Engineer: The target is a bacterial HMA domain-containing protein, possibly just one domain of it: MATLLLRFDELEPADVPRVEALLLEMPGVFGAVASAAEDCAEVDFEDDEVDIDRLIERVQDAGFQAHISG

The starting binder is a nanobody, numbered sequentially along its chain: QVQLQESGGGLVQAGGSLRLSCAASGRTDSLYAVGWFRQAPGKEREFVAAVGLRLGRTYYADSVKGRFTISRDNAKNTVFLQMNSLKPEDTAVYYCAGISSVVMTRDPSEWDYWGKGTQVTVSS

The two are predicted to dock like this:
């Protein structure tokens, strides 16, 4: 069990429910909370079921400017 | 780069309460989360609770859920662990820890910064 911090360049408040729904559709994800005010999302996942690179790729394919800074 | 100092440990009877504090200093803006781990004699250090510093979400081990509450003050440099309904099994050294990785796990080896620990002893 782990939590990933995703960051967005600019997340619009209207997009928050759509981002959360997208993340929750991914295999191994059991929680997602996004905030436009903080330009981020926290993604709860089973660490043996999630490929973080693929997660980021799917979010970007949906049109969100997502990244991790580390 | 980040220094963590625990306080508030002590001796308490079963059913009692204690409040631990963790004061953070240094480059605390690099932290994703602050949390608590504990280690009983002869056992591995185990996750207790954490709070994420961006969204304020809280996370608990199953063994403490409903009894312990993690919180953070408005100045953002102190994290608290309110421990209620204490049991002898809660006896341990409690460590404050900080993580700056973009992935927070419950594995102590993945956490970057550690306090020196504070003893909590629960007598029955």
């Amino acid at each position: 069990m782990a939590t990933l911090l995703l960051r967005f360049d600019e997340l619009e408040p209207a997009d928050v429910p759509r981002v959360e729904a997208l993340l929750l559709e991914m295999p191994g994800v059991f929680g997602a909370v996004a905030s436009a005010a903080e330009d981020c999302a926290e993604v709860d996942f089973e660490d043996d079921e999630v490929d973080i690179d693929r997660l980021i790729e799917r979010v970007q394919d949906a049109g969100f400017q997502a990244h991790i800074s580390g | 780069q980040v220094q963590l100092q625990e306080s508030g440990g002590g001796l308490v009877q079963a059913g009692g309460s204690l409040r631990l504090s963790c004061a953070a200093s240094g480059r605390t803006d690099s932290l994703y989360a602050v949390g608590w781990f504990r280690q009983a004699p002869g056992k591995e250090r185990e996750f207790v609770a954490a709070v994420g510093l961006r969204l304020g979400r809280t996370y608990y081990a199953d063994s403490v859920k409903g009894r312990f509450t993690i919180s953070r003050d408005n100045a953002k440099n102190t994290v608290f662990l309110q421990m209620n309904s204490l049991k002898p099994e809660d006896t341990a050294v409690y460590y404050c820890a900080g993580i700056s990785s973009v992935v927070m796990t419950r594995d102590p080896s993945e956490w970057d910064y550690w306090g020196k620990g504070t003893q909590v002893t629960v007598s029955s």

Where do they meet?

Analyst: Mainly on the target's strands, around Thr3, Leu5, Val33, Cys40, Glu42 and Asp44, and on nearby loops. The binder's CDR3 pairs backbone to backbone with Thr3 and Leu5, while CDR1 and CDR2 lay side chains over the sheet. All structures and binding effects here are computed, not measured.

Engineer: What does Val103→Ile do in the binder's CDR3?

Analyst: Predicted binding is unchanged, so valine stays. It only grazes the target, whereas the longer isoleucine rests against the target's Leu4 and Ile52. That extra hydrophobic contact brings no evident benefit.

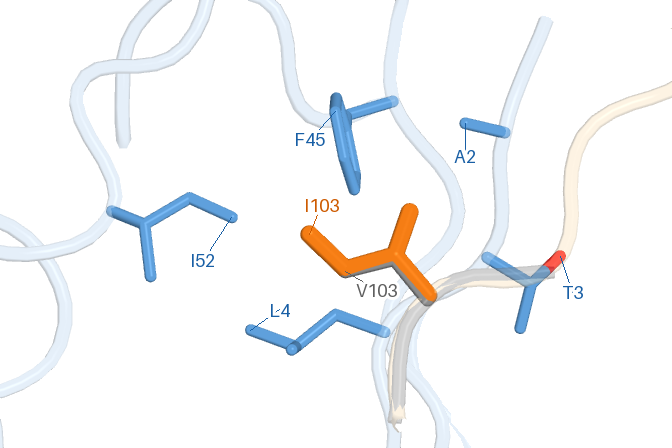
Val103→Ile near the target's Leu4 and Ile52, with the old side chain gray, the new one orange and target residues blue. Here and below, any dashes link polar atoms that lie close in one sampled model; the text counts only contacts that most of the models share.

Engineer: And Val103→Arg?

Analyst: This mutant ranks worse. Arginine leans on the target's Phe45 but forms no salt bridge, and its charge probably suits these largely nonpolar surroundings poorly.

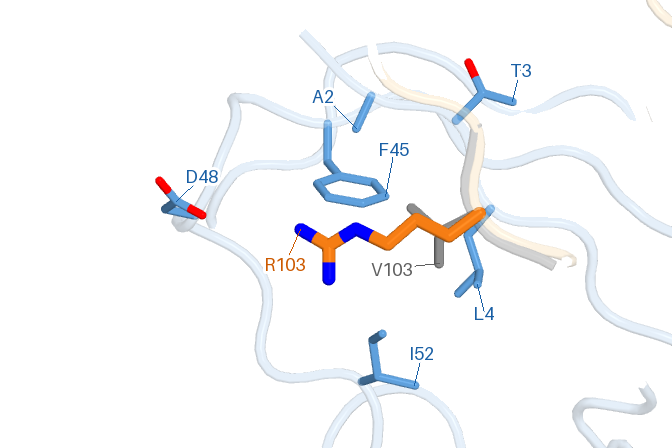
Val103→Arg with the target's Leu4, Phe45, Asp48 and Ile52.

Engineer: What about Arg57→Lys in CDR2?

Analyst: It is far less likely to bind, by the model. Arginine lies against the target's Val33 and forms salt bridges with Glu42 and Asp44. With lysine, no reliable binding arrangement emerges. The charge is retained, so arginine's reach and broad, hydrogen-bonding tip may be what serve both acids.

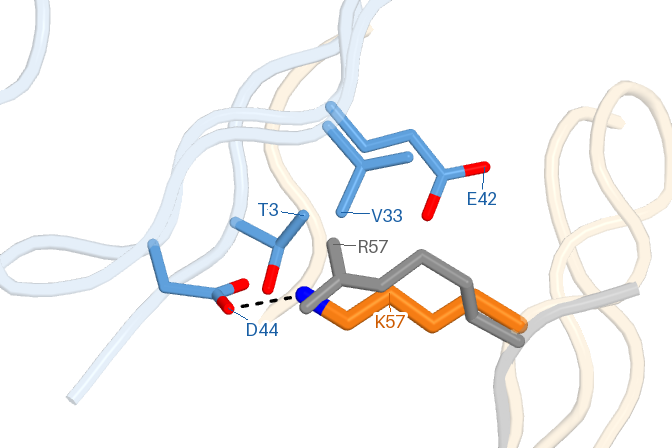
Arg57→Lys with the target's Val33, Glu42 and Asp44.

Engineer: How does Arg57→Tyr fare?

Analyst: Predicted affinity falls sharply, and again the binder's placement is uncertain. Tyrosine offers bulk and a hydroxyl, but cannot form either salt bridge.

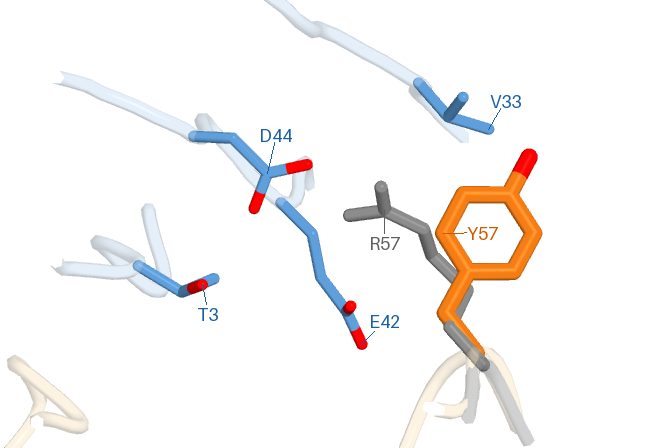
Arg57→Tyr with the target's Val33, Glu42 and Asp44.

Engineer: What happens with Gly52→Leu, also in CDR2?

Analyst: Predicted binding is improved, making this the best design so far. Glycine has no steady contact, while leucine reaches the target's Thr3 and Glu42, plausibly filling a gap. Its neighbours adjust too. The binder's Tyr59 trades a hydrogen bond to Glu42 for bonds to Thr3 and Asp44, its Leu55 gains contact with Ser35, and its Tyr32 leaves Glu42.

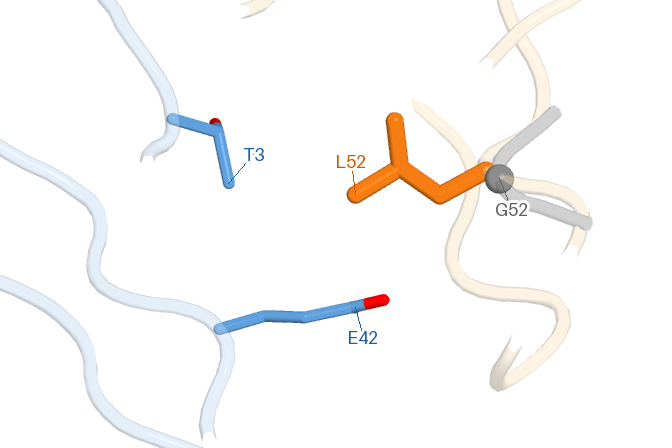
Gly52→Leu with the target's Thr3 and Glu42.

Engineer: With Leu52 in place, what does Arg106→Thr do in CDR3?

Analyst: The ranking holds about level, and arginine stays. It brushes the target's Met1, and threonine sits more closely against it. Contact with the very end of that chain seems to matter little.

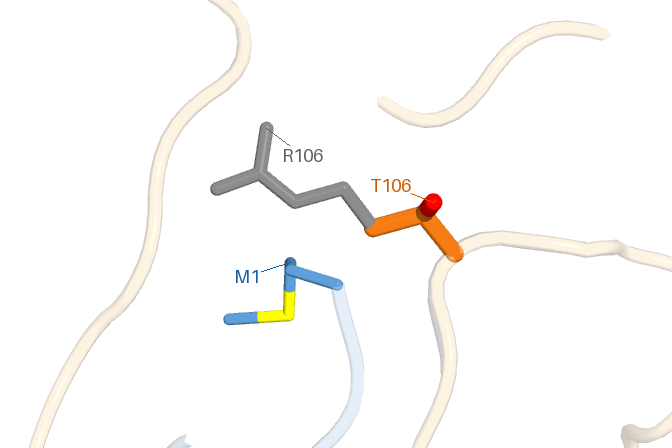
Arg106→Thr beside the target's Met1.

Engineer: And Arg54→Gln in CDR2?

Analyst: Predicted affinity hardly moves, so it is not kept. In the best design so far, arginine touches the target's Leu5 and forms a salt bridge with Glu38, but sits near the positive Arg7. Glutamine keeps Leu5, adds Cys40 and hydrogen-bonds to both charged residues. Losing an attraction and a repulsion together may even out.

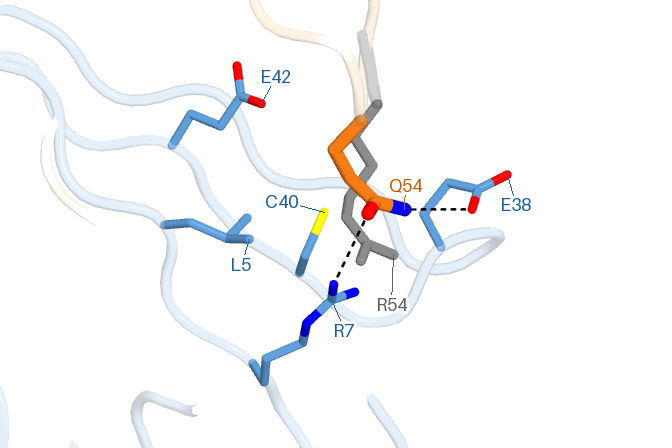
Arg54→Gln with the target's Leu5, Arg7, Glu38 and Cys40.

Engineer: What about its neighbour, with Leu55→Ala?

Analyst: That mutant ranks far worse. Leucine covers the target's Ser35, Glu38, Cys40 and Glu42, and with alanine the model finds no dependable fit. A lone methyl group is probably too small to span this patch.

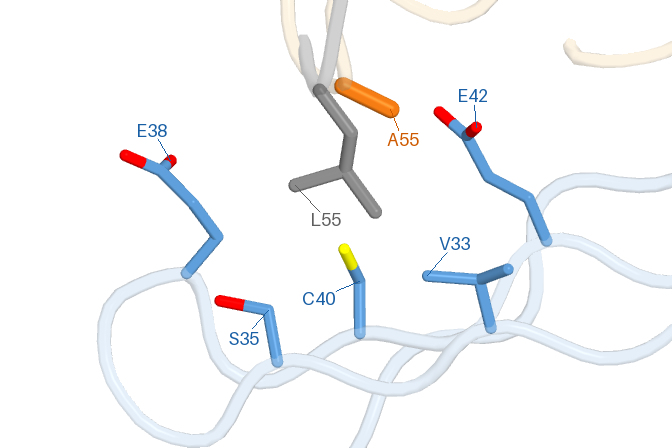
Leu55→Ala laid onto the earlier design's pose, with the target's Ser35, Glu38, Cys40 and Glu42.

Engineer: What does Val103→Thr give?

Analyst: Predicted binding is reduced. Threonine has nearly valine's shape and makes similarly faint contacts, minus the one with the target's Ile52. Taken with isoleucine and arginine, this suggests the position prefers a nonpolar side chain.

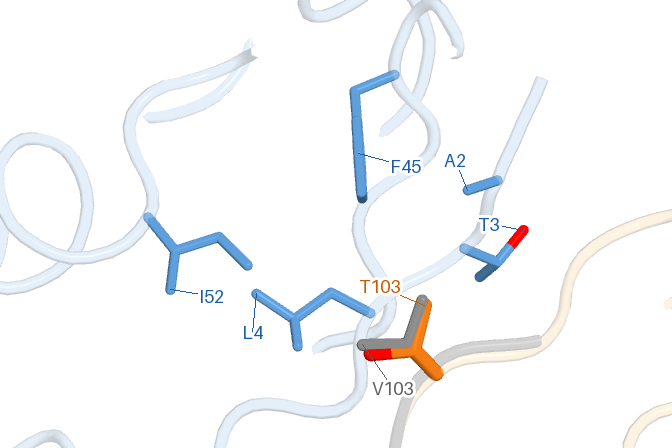
Val103→Thr with the target's Leu4, Phe45 and Ile52.

Engineer: And Arg57→Gln?

Analyst: There is a large drop in predicted affinity. Glutamine still touches the target's Val33 but loses both salt bridges and a hydrogen bond to Glu42's backbone. The binder's Tyr59 also loses its bond to Thr3. As with lysine and tyrosine, arginine's particular grip on the acidic pair appears hard to replace.

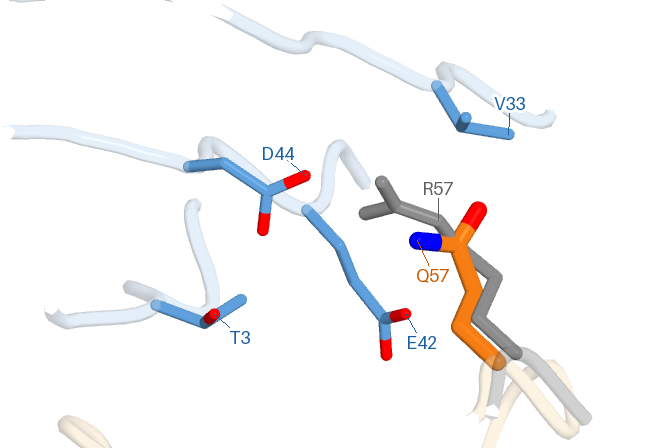
Arg57→Gln with the target's Val33, Glu42 and Asp44.

Engineer: How about Val102→Asp in CDR3?

Analyst: It is more likely to bind, by the model, and joins Leu52 in the best design so far. Aspartate preserves valine's backbone hydrogen bond with the target's Leu5. It also nestles against Leu5 and Ile68, forms a salt bridge with Arg7 and bonds to Ser69's backbone, so a small polar group seems well placed here. Elsewhere, the binder's Tyr32 gains a hydrogen bond to Glu42, and its Arg54 swaps the Glu38 salt bridge for a bond to that residue's backbone.

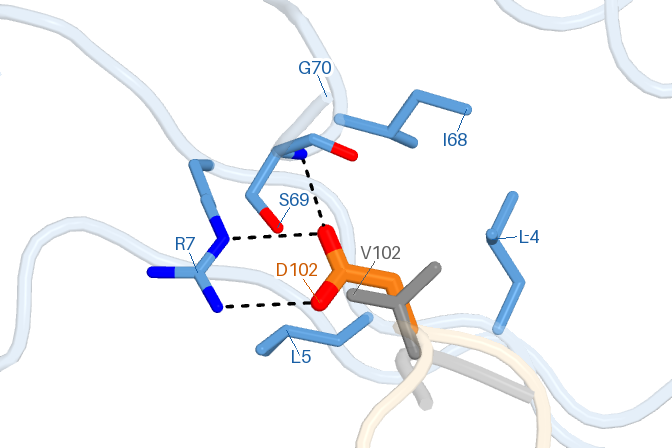
Val102→Asp with the target's Leu5, Arg7, Ile68 and Ser69.

Engineer: What does Leu55→Ile do?

Analyst: Predicted binding is greatly reduced. Isoleucine keeps the target's Ser35, Cys40 and Glu42, loses Glu38 and picks up Val33. New backbone hydrogen bonds appear, but the binder's Tyr32 and Tyr59 lose their bonds to Glu42 and Thr3, respectively. Branching closer to the backbone may shift the loop, though the contacts don't fully explain so large a drop.

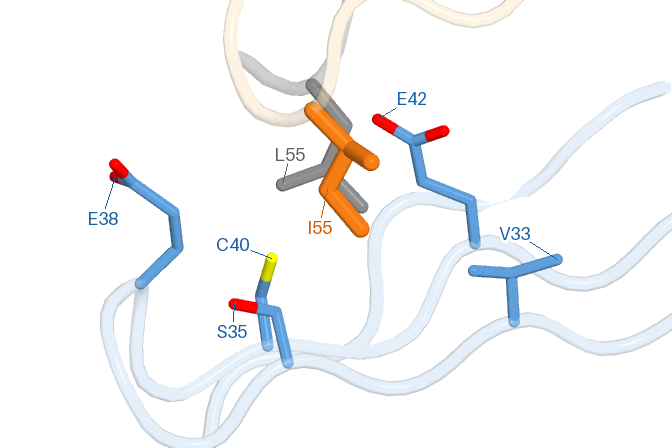
Leu55→Ile with the target's Val33, Ser35, Glu38, Cys40 and Glu42.

Engineer: And Tyr32→Phe in CDR1?

Analyst: Predicted affinity rises, so Phe32 is carried forward with Leu52 and Asp102. Without its hydroxyl, the ring leaves the target's Glu42 and lies against Thr3 and Leu5. The binder's Arg57 regains a bond to Glu42's backbone, while its Leu52 and Arg54 lose contact with Thr3 and Glu38, respectively. A nonpolar ring may settle better here, even at the cost of a hydrogen bond.

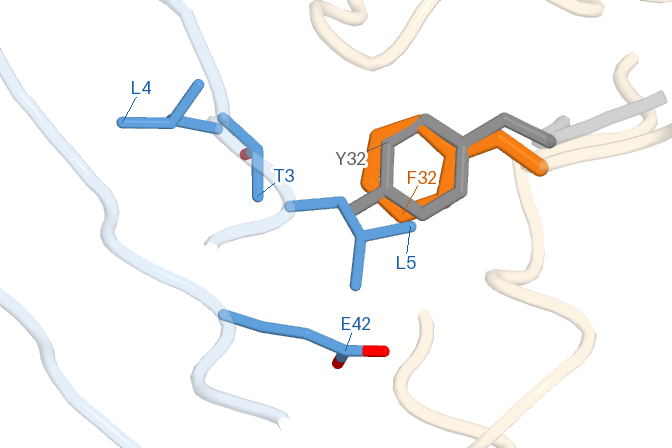
Tyr32→Phe with the target's Thr3, Leu5 and Glu42.

Engineer: On that design, what does Arg54→Leu do?

Analyst: It ranks about the same and is set aside. Leucine removes the positive charge near the target's Arg7 and trades contact with Leu5 for Glu38 and Cys40. That repulsion apparently costs little.

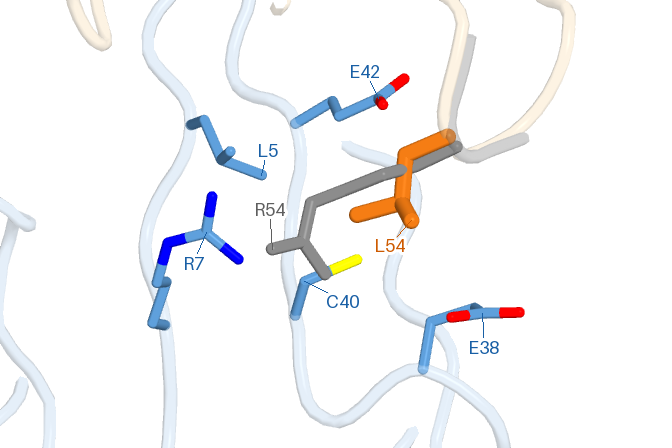
Arg54→Leu with the target's Leu5, Arg7, Glu38 and Cys40.

Engineer: What about reversing the charge with Arg54→Glu?

Analyst: The mutant is less likely to bind, by the model. Glutamate gains a salt bridge with the target's Arg7, but loses Leu5 and approaches the negative Glu38. Since leucine also gives up Leu5 without a penalty, the negative charge is the likelier cause.

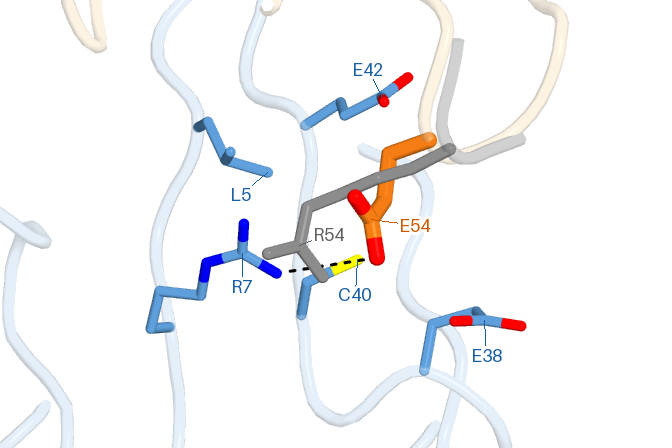
Arg54→Glu with the target's Leu5, Arg7 and Glu38.

Engineer: And Arg54→Lys?

Analyst: The model sees no real difference, so arginine remains. Lysine likewise touches the target's Leu5 and sits near Arg7, while adding Cys40. Unlike position 57, this one accepts either basic residue.

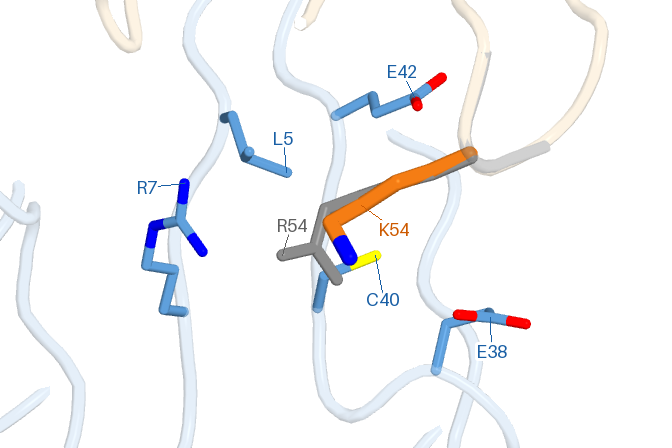
Arg54→Lys with the target's Leu5, Arg7 and Cys40.

Engineer: What does Asp102→Asn do?

Analyst: Predicted binding is essentially unchanged, and aspartate stays. Asparagine keeps the backbone bond with the target's Leu5 and the contact with Ile68, but loses the Arg7 salt bridge and the bonds to Ser69. Those interactions therefore look dispensable, and charge alone is unlikely to explain aspartate's advantage over valine.

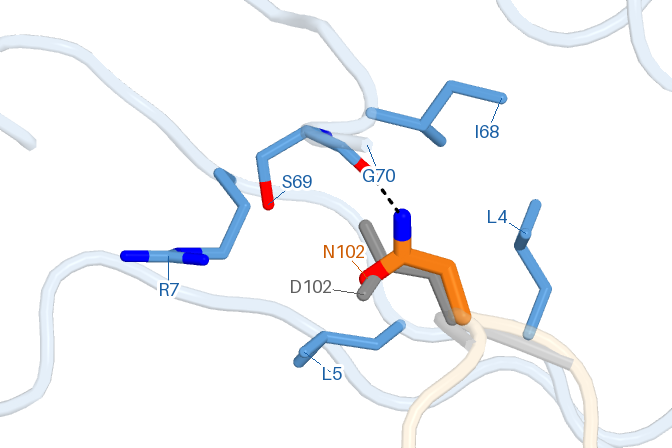
Asp102→Asn with the target's Leu5, Arg7, Ile68 and Ser69.

Engineer: And Leu55→Arg?

Analyst: It ranks worse. Arginine touches the target's Val33, Ser35 and Glu42 and hydrogen-bonds to Ser35, but leaves Glu38 and Cys40 and forms no salt bridge. Together with alanine and isoleucine, this points to a preference for leucine's shape.

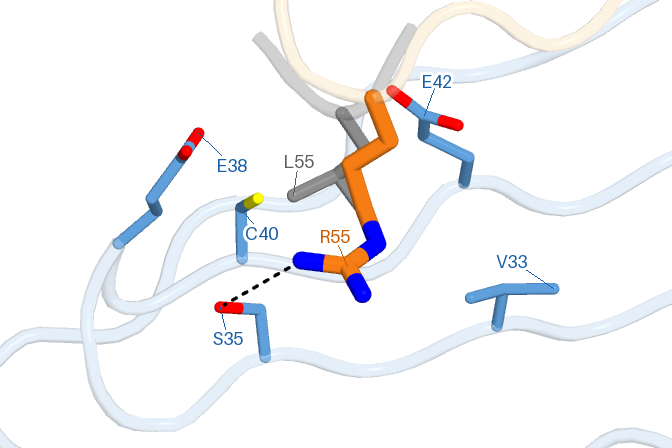
Leu55→Arg with the target's Val33, Ser35, Glu38, Cys40 and Glu42.

Engineer: Which design is best overall?

Analyst: The one combining the replacements Tyr32→Phe, Gly52→Leu and Val102→Asp. It ranks far better than the start, with a confidently predicted interface: QVQLQESGGGLVQAGGSLRLSCAASGRTDSLFAVGWFRQAPGKEREFVAAVLLRLGRTYYADSVKGRFTISRDNAKNTVFLQMNSLKPEDTAVYYCAGISSDVMTRDPSEWDYWGKGTQVTVSS

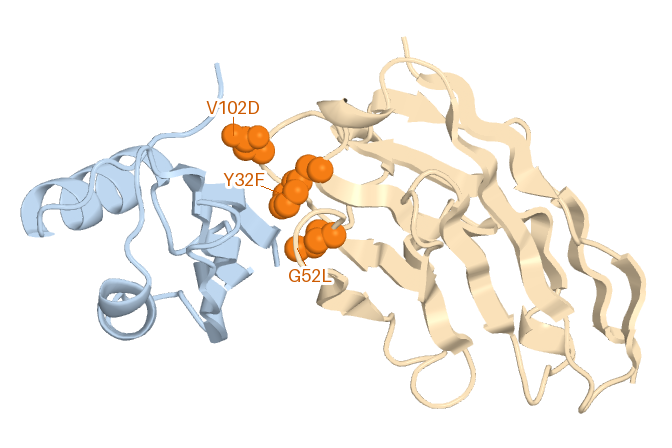
The whole final complex, with the target pale blue, the binder pale orange and side chains that differ from the start as orange spheres.

Engineer: So what does this target want from a binder?

Analyst: The predictions favor arginine at binder position 57, facing the target's Glu42 and Asp44, and leucine at 55, covering Ser35, Glu38, Cys40 and Glu42. Every replacement tried at either position lowers predicted binding. Around them, the model prefers leucine at 52 against Glu42, phenylalanine at 32 over Thr3 and Leu5, and aspartate or asparagine at 102 beside Ile68. The binder's Tyr59 bonds to Asp44, and its residues 102 and 104 pair with the backbone of Leu5 and Thr3, though the need for these bonds is untested.

Position 103 does best with valine or isoleucine, while 54 and 106 leave some freedom. The predictions argue against polar or charged side chains at 103, glutamate at 54, and assuming that a near relative can stand in for Leu55 or Arg57.